# Side-chain swaps in a minibinder for a Peptoniphilus PF07374 protein

The target was a PF07374 family protein from Peptoniphilus, possibly a single domain of it.

Target sequence: MSRLTPKQYLSQIRHLDSEINSNLLLIEDLKSRALKLGGFNTGDKVQNSKSNNFTNWIDKSVDLEKKIDRQIDKLVDLKDKINREINKMSNPLHRLILINHYILDRSLIEISSTYTYDYSYIKHAHGHALQEFKRCNEEIFK

Starting binder: ESERLRMLRRKIEFYARKVERRRAAAAADGDDGDDGGRARALLIILLLSFPQALRDYAAEQRRQQ

In silico complex, binder last:
């Protein structure tokens, strides 16, 4: 933690969102497996296996839904915290870039086209915005 | 519908339920005045996350066409 760059720190949002997506895909995979086990047994008839697997699917799905619910709360809290940290910065273009890119999940190309900036200019401004973020939040980057 | 589109729909449903719960809680607290600045900020962030999930769904739908 003590050697995170500003970019790595701000990327926590994307990483947590990716974890949420992975858990959502796991629910879909568990549901698909439950459907296969609940379908017609053409080779082996395993009555007890069907019942146990269906119960296991339900339990895992409930646990995953609870975990996803908690992860979304964490993501919202993280976005709120990072938004407050961005708002310590005085440069309005730097704030605009970091909010759009890390909180609103917009690419730098999308930002440049939305606000009618040259893409190369936005790329360089993003680098400067990361430097200002670090200066305004030094306690994070010790 | 593909597994990825089903996943994104479920994500949208999670966000929609959280928005409803927080909006209902805010409405029920009408006598408390306006000292809930953080609560409003969290609701706004949720409301911004909901369109992001919708955008991702639409983009994935276009990609699969």
């Amino acid at each position: 933690m003590s050697r995170l760059t500003p970019k790595q720190y701000l990327s926590q949002i994307r990483h947590l969102d990716s974890e949420i997506n992975s858990n959502l895909l796991l629910i879909e995979d568990l549901k698909s497996r439950a459907l296969k086990l609940g379908g017609f047994n053409t080779g082996d008839k395993v009555q007890n296996s069907k019942s146990n697997n269906f119960t296991n699917w339900i339990d895992k799905s409930v646990d995953l839904e609870k975990k996803i619910d908690r992860q979304i709360d964490k993501l919202v809290d993280l976005k709120d915290k990072i938004n407050r940290e961005i708002n310590k910065m005085s440069n309005p273009l730097h704030r605009l870039i970091l909010i759009n890119h890390y909180i609103l999940d917009r690419s730098l190309i999308e930002i440049s086209s939305t606000y009618t900036y040259d893409y190369s200019y936005i790329k360089h401004a993003h680098g400067h915005a990361l430097q200002e973020f670090k200066r305004c939040n030094e306690e994070i980057f010790k | 519908e593909s597994e990825r589109l089903r996943m994104l729909r479920r994500k949208i449903e999670f966000y929609a339920r959280k928005v409803e719960r927080r909006r209902a809680a805010a409405a029920a607290d009408g006598d408390d005045g306006d000292d809930g600045g953080r609560a409003r900020a969290l609701l706004i962030i949720l409301l911004l996350s909901f369109p992001q999930a919708l955008r991702d769904y639409a983009a994935e739908q276009r990609r699969q066409q």

All structures and binding effects were computed rather than measured, with a model scoring each interface.

## 1. R10→L/L42→K

Swapping R10→L/L42→K gave a predicted gain and set a new baseline. On binder helix 1, R10 had paired with target E28 but sat near the like-charged K31. Leucine shed both interactions and still packed against target L24, I27 and E28. On helix 2, K42 kept leucine's contacts with target V76 and D80 and added a salt bridge to D77. Either swap could have been responsible.

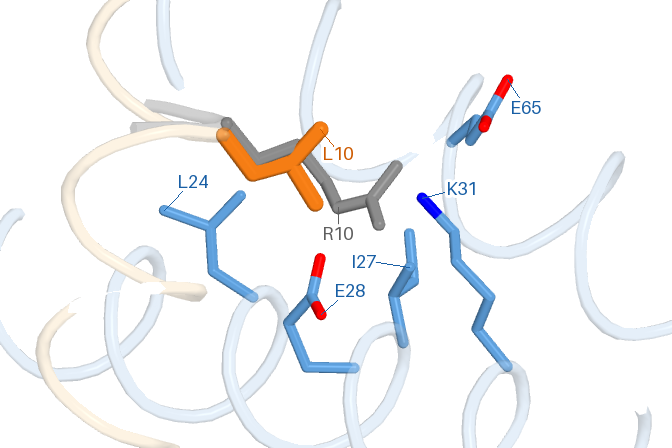
R10→L near target L24, I27, E28 and K31, with the old side chain gray, the new one orange and target residues blue. Here and below, any dashes link polar atoms that lie close in one sampled model; the description keeps to bonds found in a majority of the models.

## 2. S49→K

S49→K was predicted to bind far more weakly than the baseline. The serine on helix 2 had only grazed target K79. Lysine reached target D17 and D105 for salt bridges, but also brought a positive charge close to K79. That repulsion may have outweighed both new pairs.

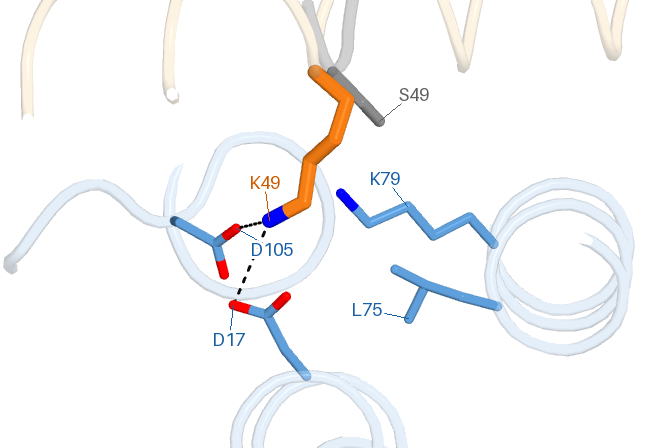
S49→K among target D17, L75, K79 and D105.

## 3. L10→Q/K11→V

With L10→Q/K11→V, the predicted loss was large. In the baseline, L10 lay against target L24 and I27, while K11 paired with target D17, hydrogen-bonded to N21 and touched L24. The candidate could not be placed reliably, so its contacts were unknown. Glutamine's polarity and valine's lack of charge and reach were both plausible causes.

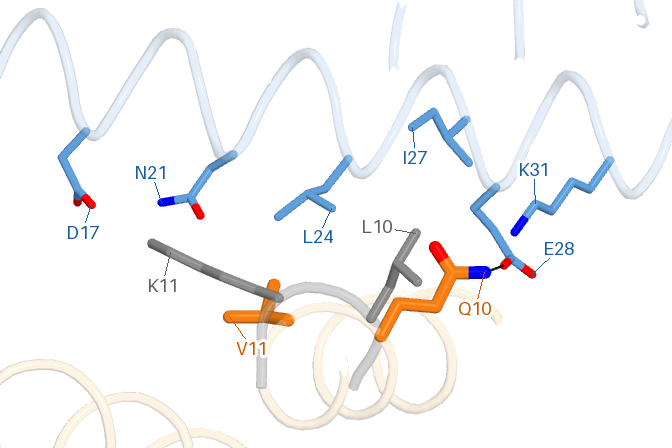
L10→Q/K11→V with target D17, N21, L24, I27 and E28.

## 4. E3→R

E3→R was predicted to be harmless, but no real help. Near the start of helix 1, arginine kept the contact with target L25 and turned a like-charge encounter with target D29 into a salt bridge. Charge pairing here seemed to count for little, and E3 stayed.

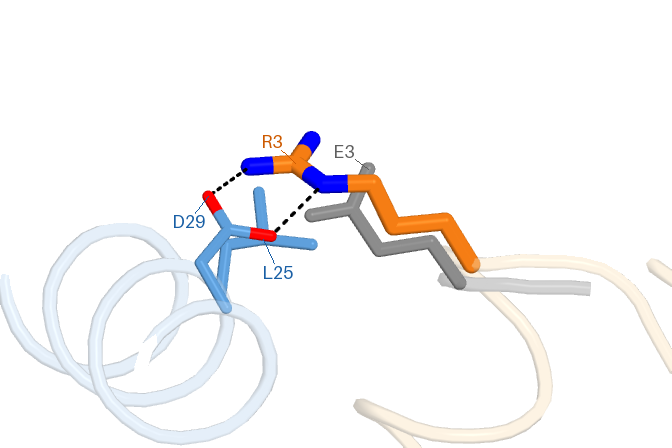
E3→R beside target L25 and D29.

## 5. L10→N/Q52→W

The L10→N/Q52→W candidate came out behind in the prediction. The polar N10 touched only target L24, giving up I27 and E28. On helix 2, Q52 had rested on target L104, whereas tryptophan hydrogen-bonded to its backbone and spread over D105 and R106 too. Thinner packing at position 10 was a likely cost, though the swaps were not separated.

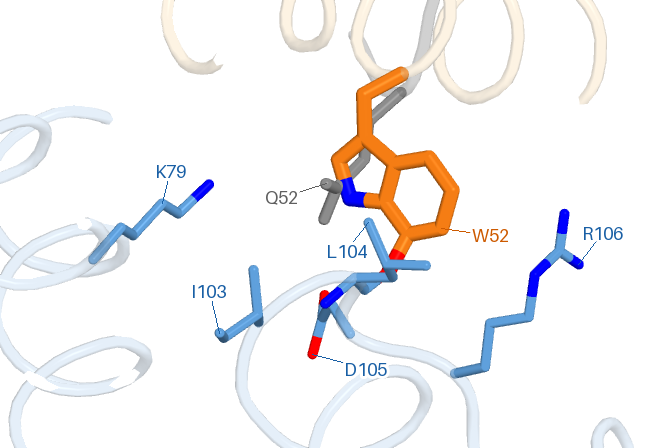
Q52→W near target L104, D105 and R106.

## 6. K18→F/A41→G

K18→F/A41→G was far inferior by the score. Phenylalanine still lay against target I72 and D73, but could not replace lysine's salt bridges to D69 and D73. G41 lost alanine's faint contact with target D80, and glycine may also have loosened helix 2.

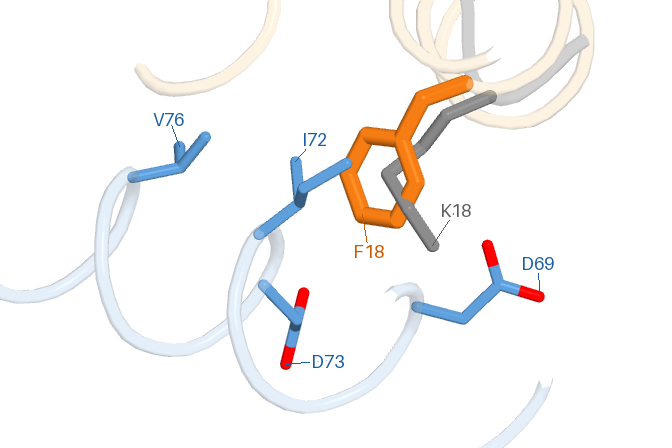
K18→F facing target D69, I72 and D73.

## 7. R6→H/L10→V

The pair R6→H/L10→V was predicted to be harmful. On helix 1, histidine replaced arginine's salt bridge to target E28 with a hydrogen bond. V10 only brushed target L24 and E28 and no longer reached I27. This suggested that position 10 needed length as well as hydrophobicity, although the lost salt bridge could also explain the result.

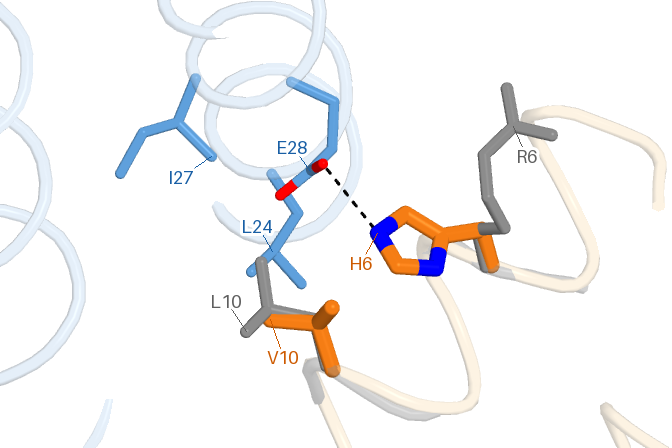
R6→H/L10→V against target L24, I27 and E28.

## 8. M7→F

On its own, M7→F produced a large predicted loss. Phenylalanine touched the same target residues as methionine: N21, L24 and L25. Elsewhere, binder E3 lost contact with target L25, and binder I45 with target V76. The rigid ring may have fitted less well than a flexible chain and nudged the binder out of place.

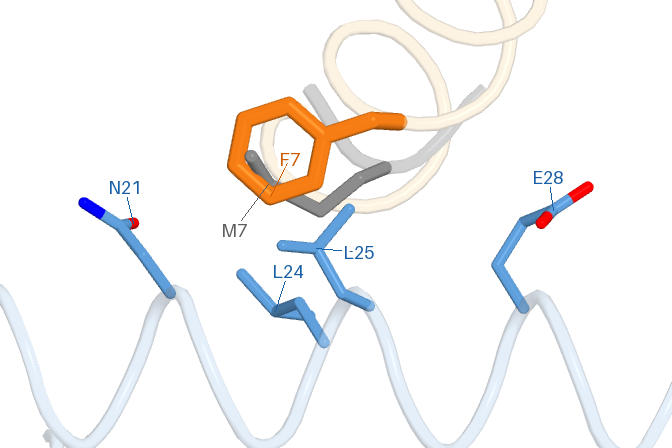
M7→F against target N21, L24 and L25.

## 9. R4→L/Y15→M

R4→L/Y15→M fell far behind the baseline in the prediction. Both residues sat on helix 1, where R4 had skimmed target L25 and Y15 had packed against target I72. Neither replacement held a lasting contact. Losing the tyrosine's packing seemed the likelier cause, but it was not tested alone.

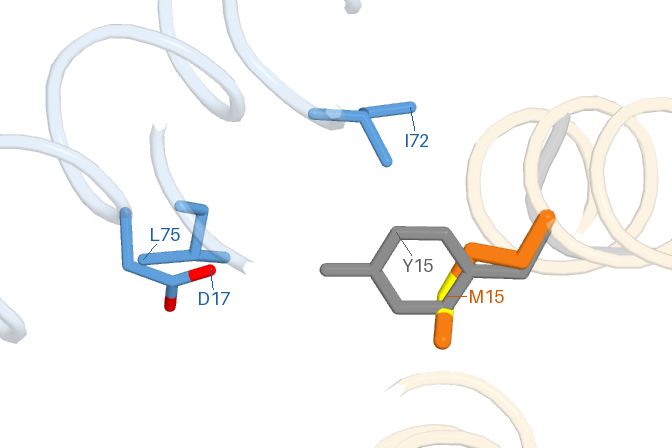
Y15→M near target D17, I72 and L75.

## 10. Y15→I/Q52→H

Much weaker binding was predicted for Y15→I/Q52→H. Isoleucine kept tyrosine's contact with target I72, while H52 left target L104 to hydrogen-bond with E110. Binder E3, K18 and K42 lost packing against target L25, D73 and D80, respectively, although binder F14 and K18 gained it against D69. The binder appeared to have shifted, and simply touching I72 was not enough to prevent the predicted loss.

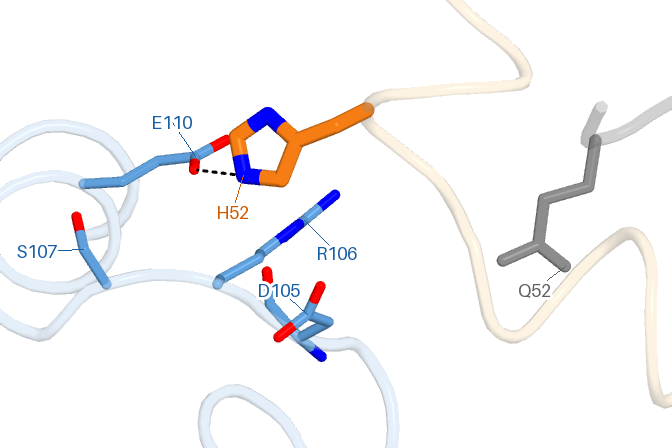
Q52→H near target D105, R106 and E110, with the old binder laid onto the new pose.

## 11. K18→R/S49→D

K18→R/S49→D was inferior by the score. Arginine kept the salt bridge to target D73 but lacked lysine's second one, to D69. Aspartate turned serine's marginal contact with target K79 into a salt bridge. One charge pair was thus traded for another, and the lost one may have mattered more.

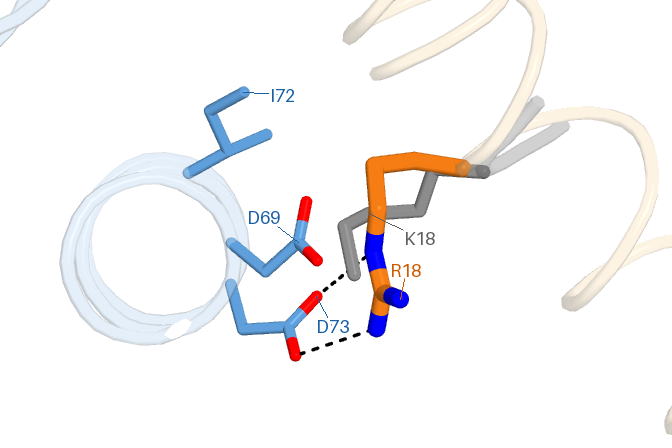
K18→R beside target D69, I72 and D73.

## 12. E3→M

E3→M was predicted to be helpful and became the baseline. Glutamate had touched target L25 while sitting near the like-charged D29, whereas methionine packed along target E28 and D29. Arginine had also removed the repulsion, without a predicted gain, so the benefit probably involved methionine's neutral, flexible packing.

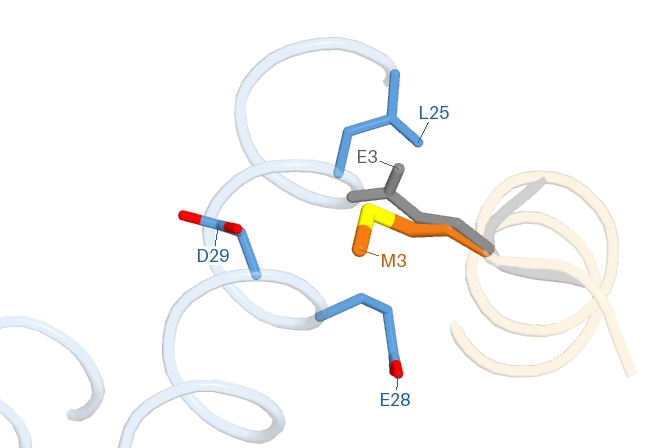
E3→M near target L25, E28 and D29.

## 13. R6→Q/Q52→R

Combining R6→Q/Q52→R led to a predicted loss. Q6 still touched target E28 but made no salt bridge. Q52 had only grazed target L104 and D105, while R52 paired with D105 and hydrogen-bonded to its backbone. Binder R55 also gained a salt bridge to target E110 and lost packing on R106. These new pairs apparently did not make up for what was given up.

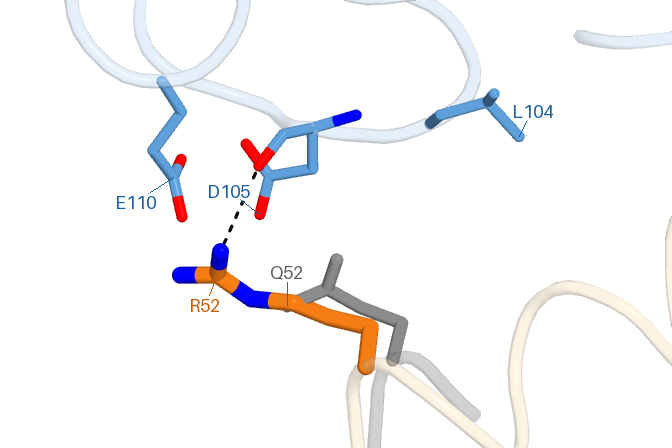
Q52→R near target L104, D105 and E110.

## 14. R6→N/F14→I

The R6→N/F14→I candidate was predicted to bind more weakly. Asparagine touched target E28 without arginine's salt bridge. In the middle of helix 1, F14 had packed against target L24, E65, I68 and I72, but the smaller isoleucine only skimmed the three hydrophobic ones. An underfilled patch and a missing charge pair could each have contributed.

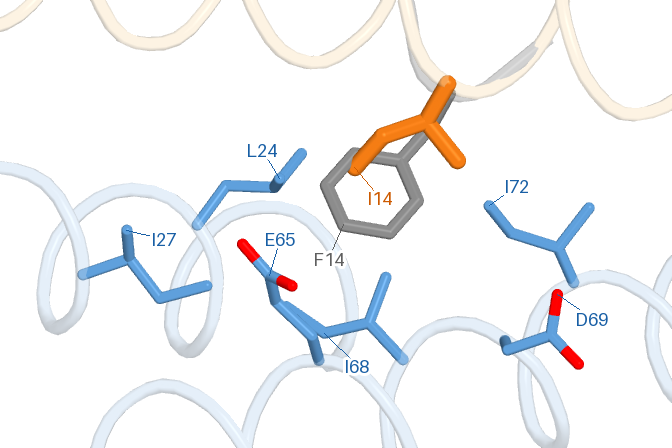
F14→I amid target L24, E65, I68 and I72.

## 15. L46→I/Q52→M

L46→I/Q52→M came out about level in the prediction, leaving the baseline unchanged. On helix 2, isoleucine covered target V76 as leucine had, and methionine firmed up glutamine's light contact with target L104. Both swaps seemed tolerated, unless their effects cancelled.

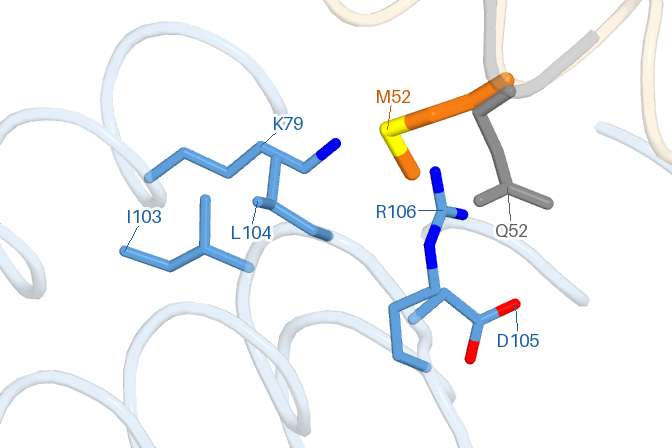
Q52→M near target K79, I103, L104 and D105.

## 16. M7→L/R38→H

M7→L/R38→H was predicted to be very harmful. Leucine kept target L24 and L25 but exchanged N21 for E28, while binder M3 and R6 lost packing against target D29 and E28, respectively. On helix 2, H38 gave up arginine's salt bridge to target D80 and hydrogen-bonded to the previously repulsive R84. As with phenylalanine, a poorer fit at position 7 was plausible, but H38 may have shared the blame.

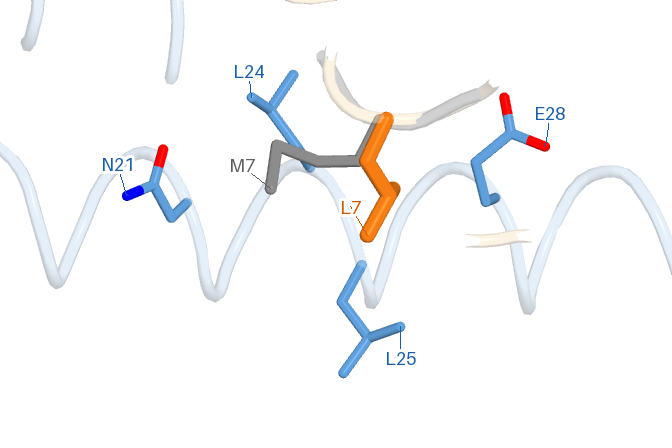
M7→L among target N21, L24, L25 and E28.

## 17. S49→D/P51→A

S49→D/P51→A was superior by the score and was kept. Where serine had scarcely reached target K79, aspartate packed against it and formed a salt bridge, and binder Q52 gained a hydrogen bond to target R106. Neither residue at position 51 made steady target contact, but removing proline may have stabilized helix 2. D49 had earlier accompanied a predicted loss alongside K18→R, so its own contribution remained uncertain.

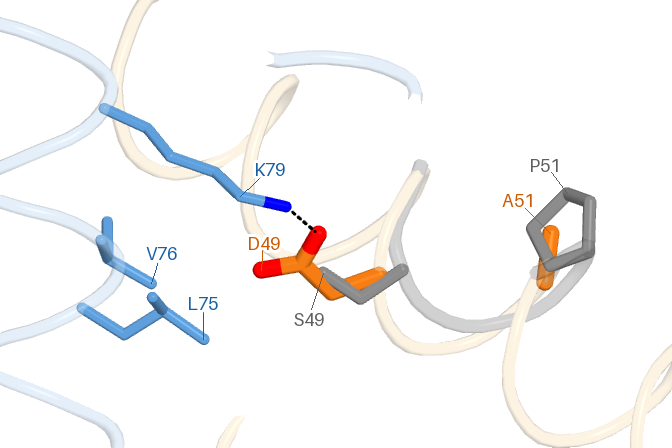
S49→D/P51→A near target L75, V76 and K79.

## What the predictions favored

The best design was that last candidate, carrying E3→M/R10→L/L42→K/S49→D/P51→A. It was predicted to bind far more tightly than the starting binder, with a confidently modelled interface.

Final binder: ESMRLRMLRLKIEFYARKVERRRAAAAADGDDGDDGGRARAKLIILLLDFAQALRDYAAEQRRQQ

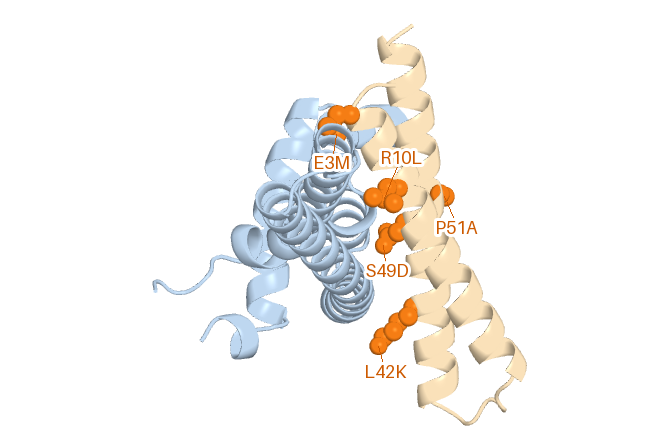
The final complex, with the target pale blue, the binder pale orange and side chains that differ from the start as orange spheres.

On helix 1, the predictions favored well-fitted hydrophobic side chains: flexible methionines at 3 and 7 around target L25, leucine at 10 against target L24 and I27, and aromatic rings at 14 and 15 against target I72. Positive residues flanked them. Binder R6 paired with target E28, K11 with target D17, and K18 with target D69 and D73, supported by binder R21 and R22.

On helix 2, binder I45 and L46 covered target V76. The favored charges complemented their neighbors, with K42 facing target D77 and D49 facing target K79. Extra contacts from position 52 never came with a predicted gain when that residue was swapped.

The clearest things to avoid, each a large predicted loss alone, were phenylalanine at 7 and lysine at 49. Paired swaps also argued, less directly, against short or polar neutral residues at 10, losing the rings at 14 and 15, and giving up the salt bridges at 6, 11 and 18.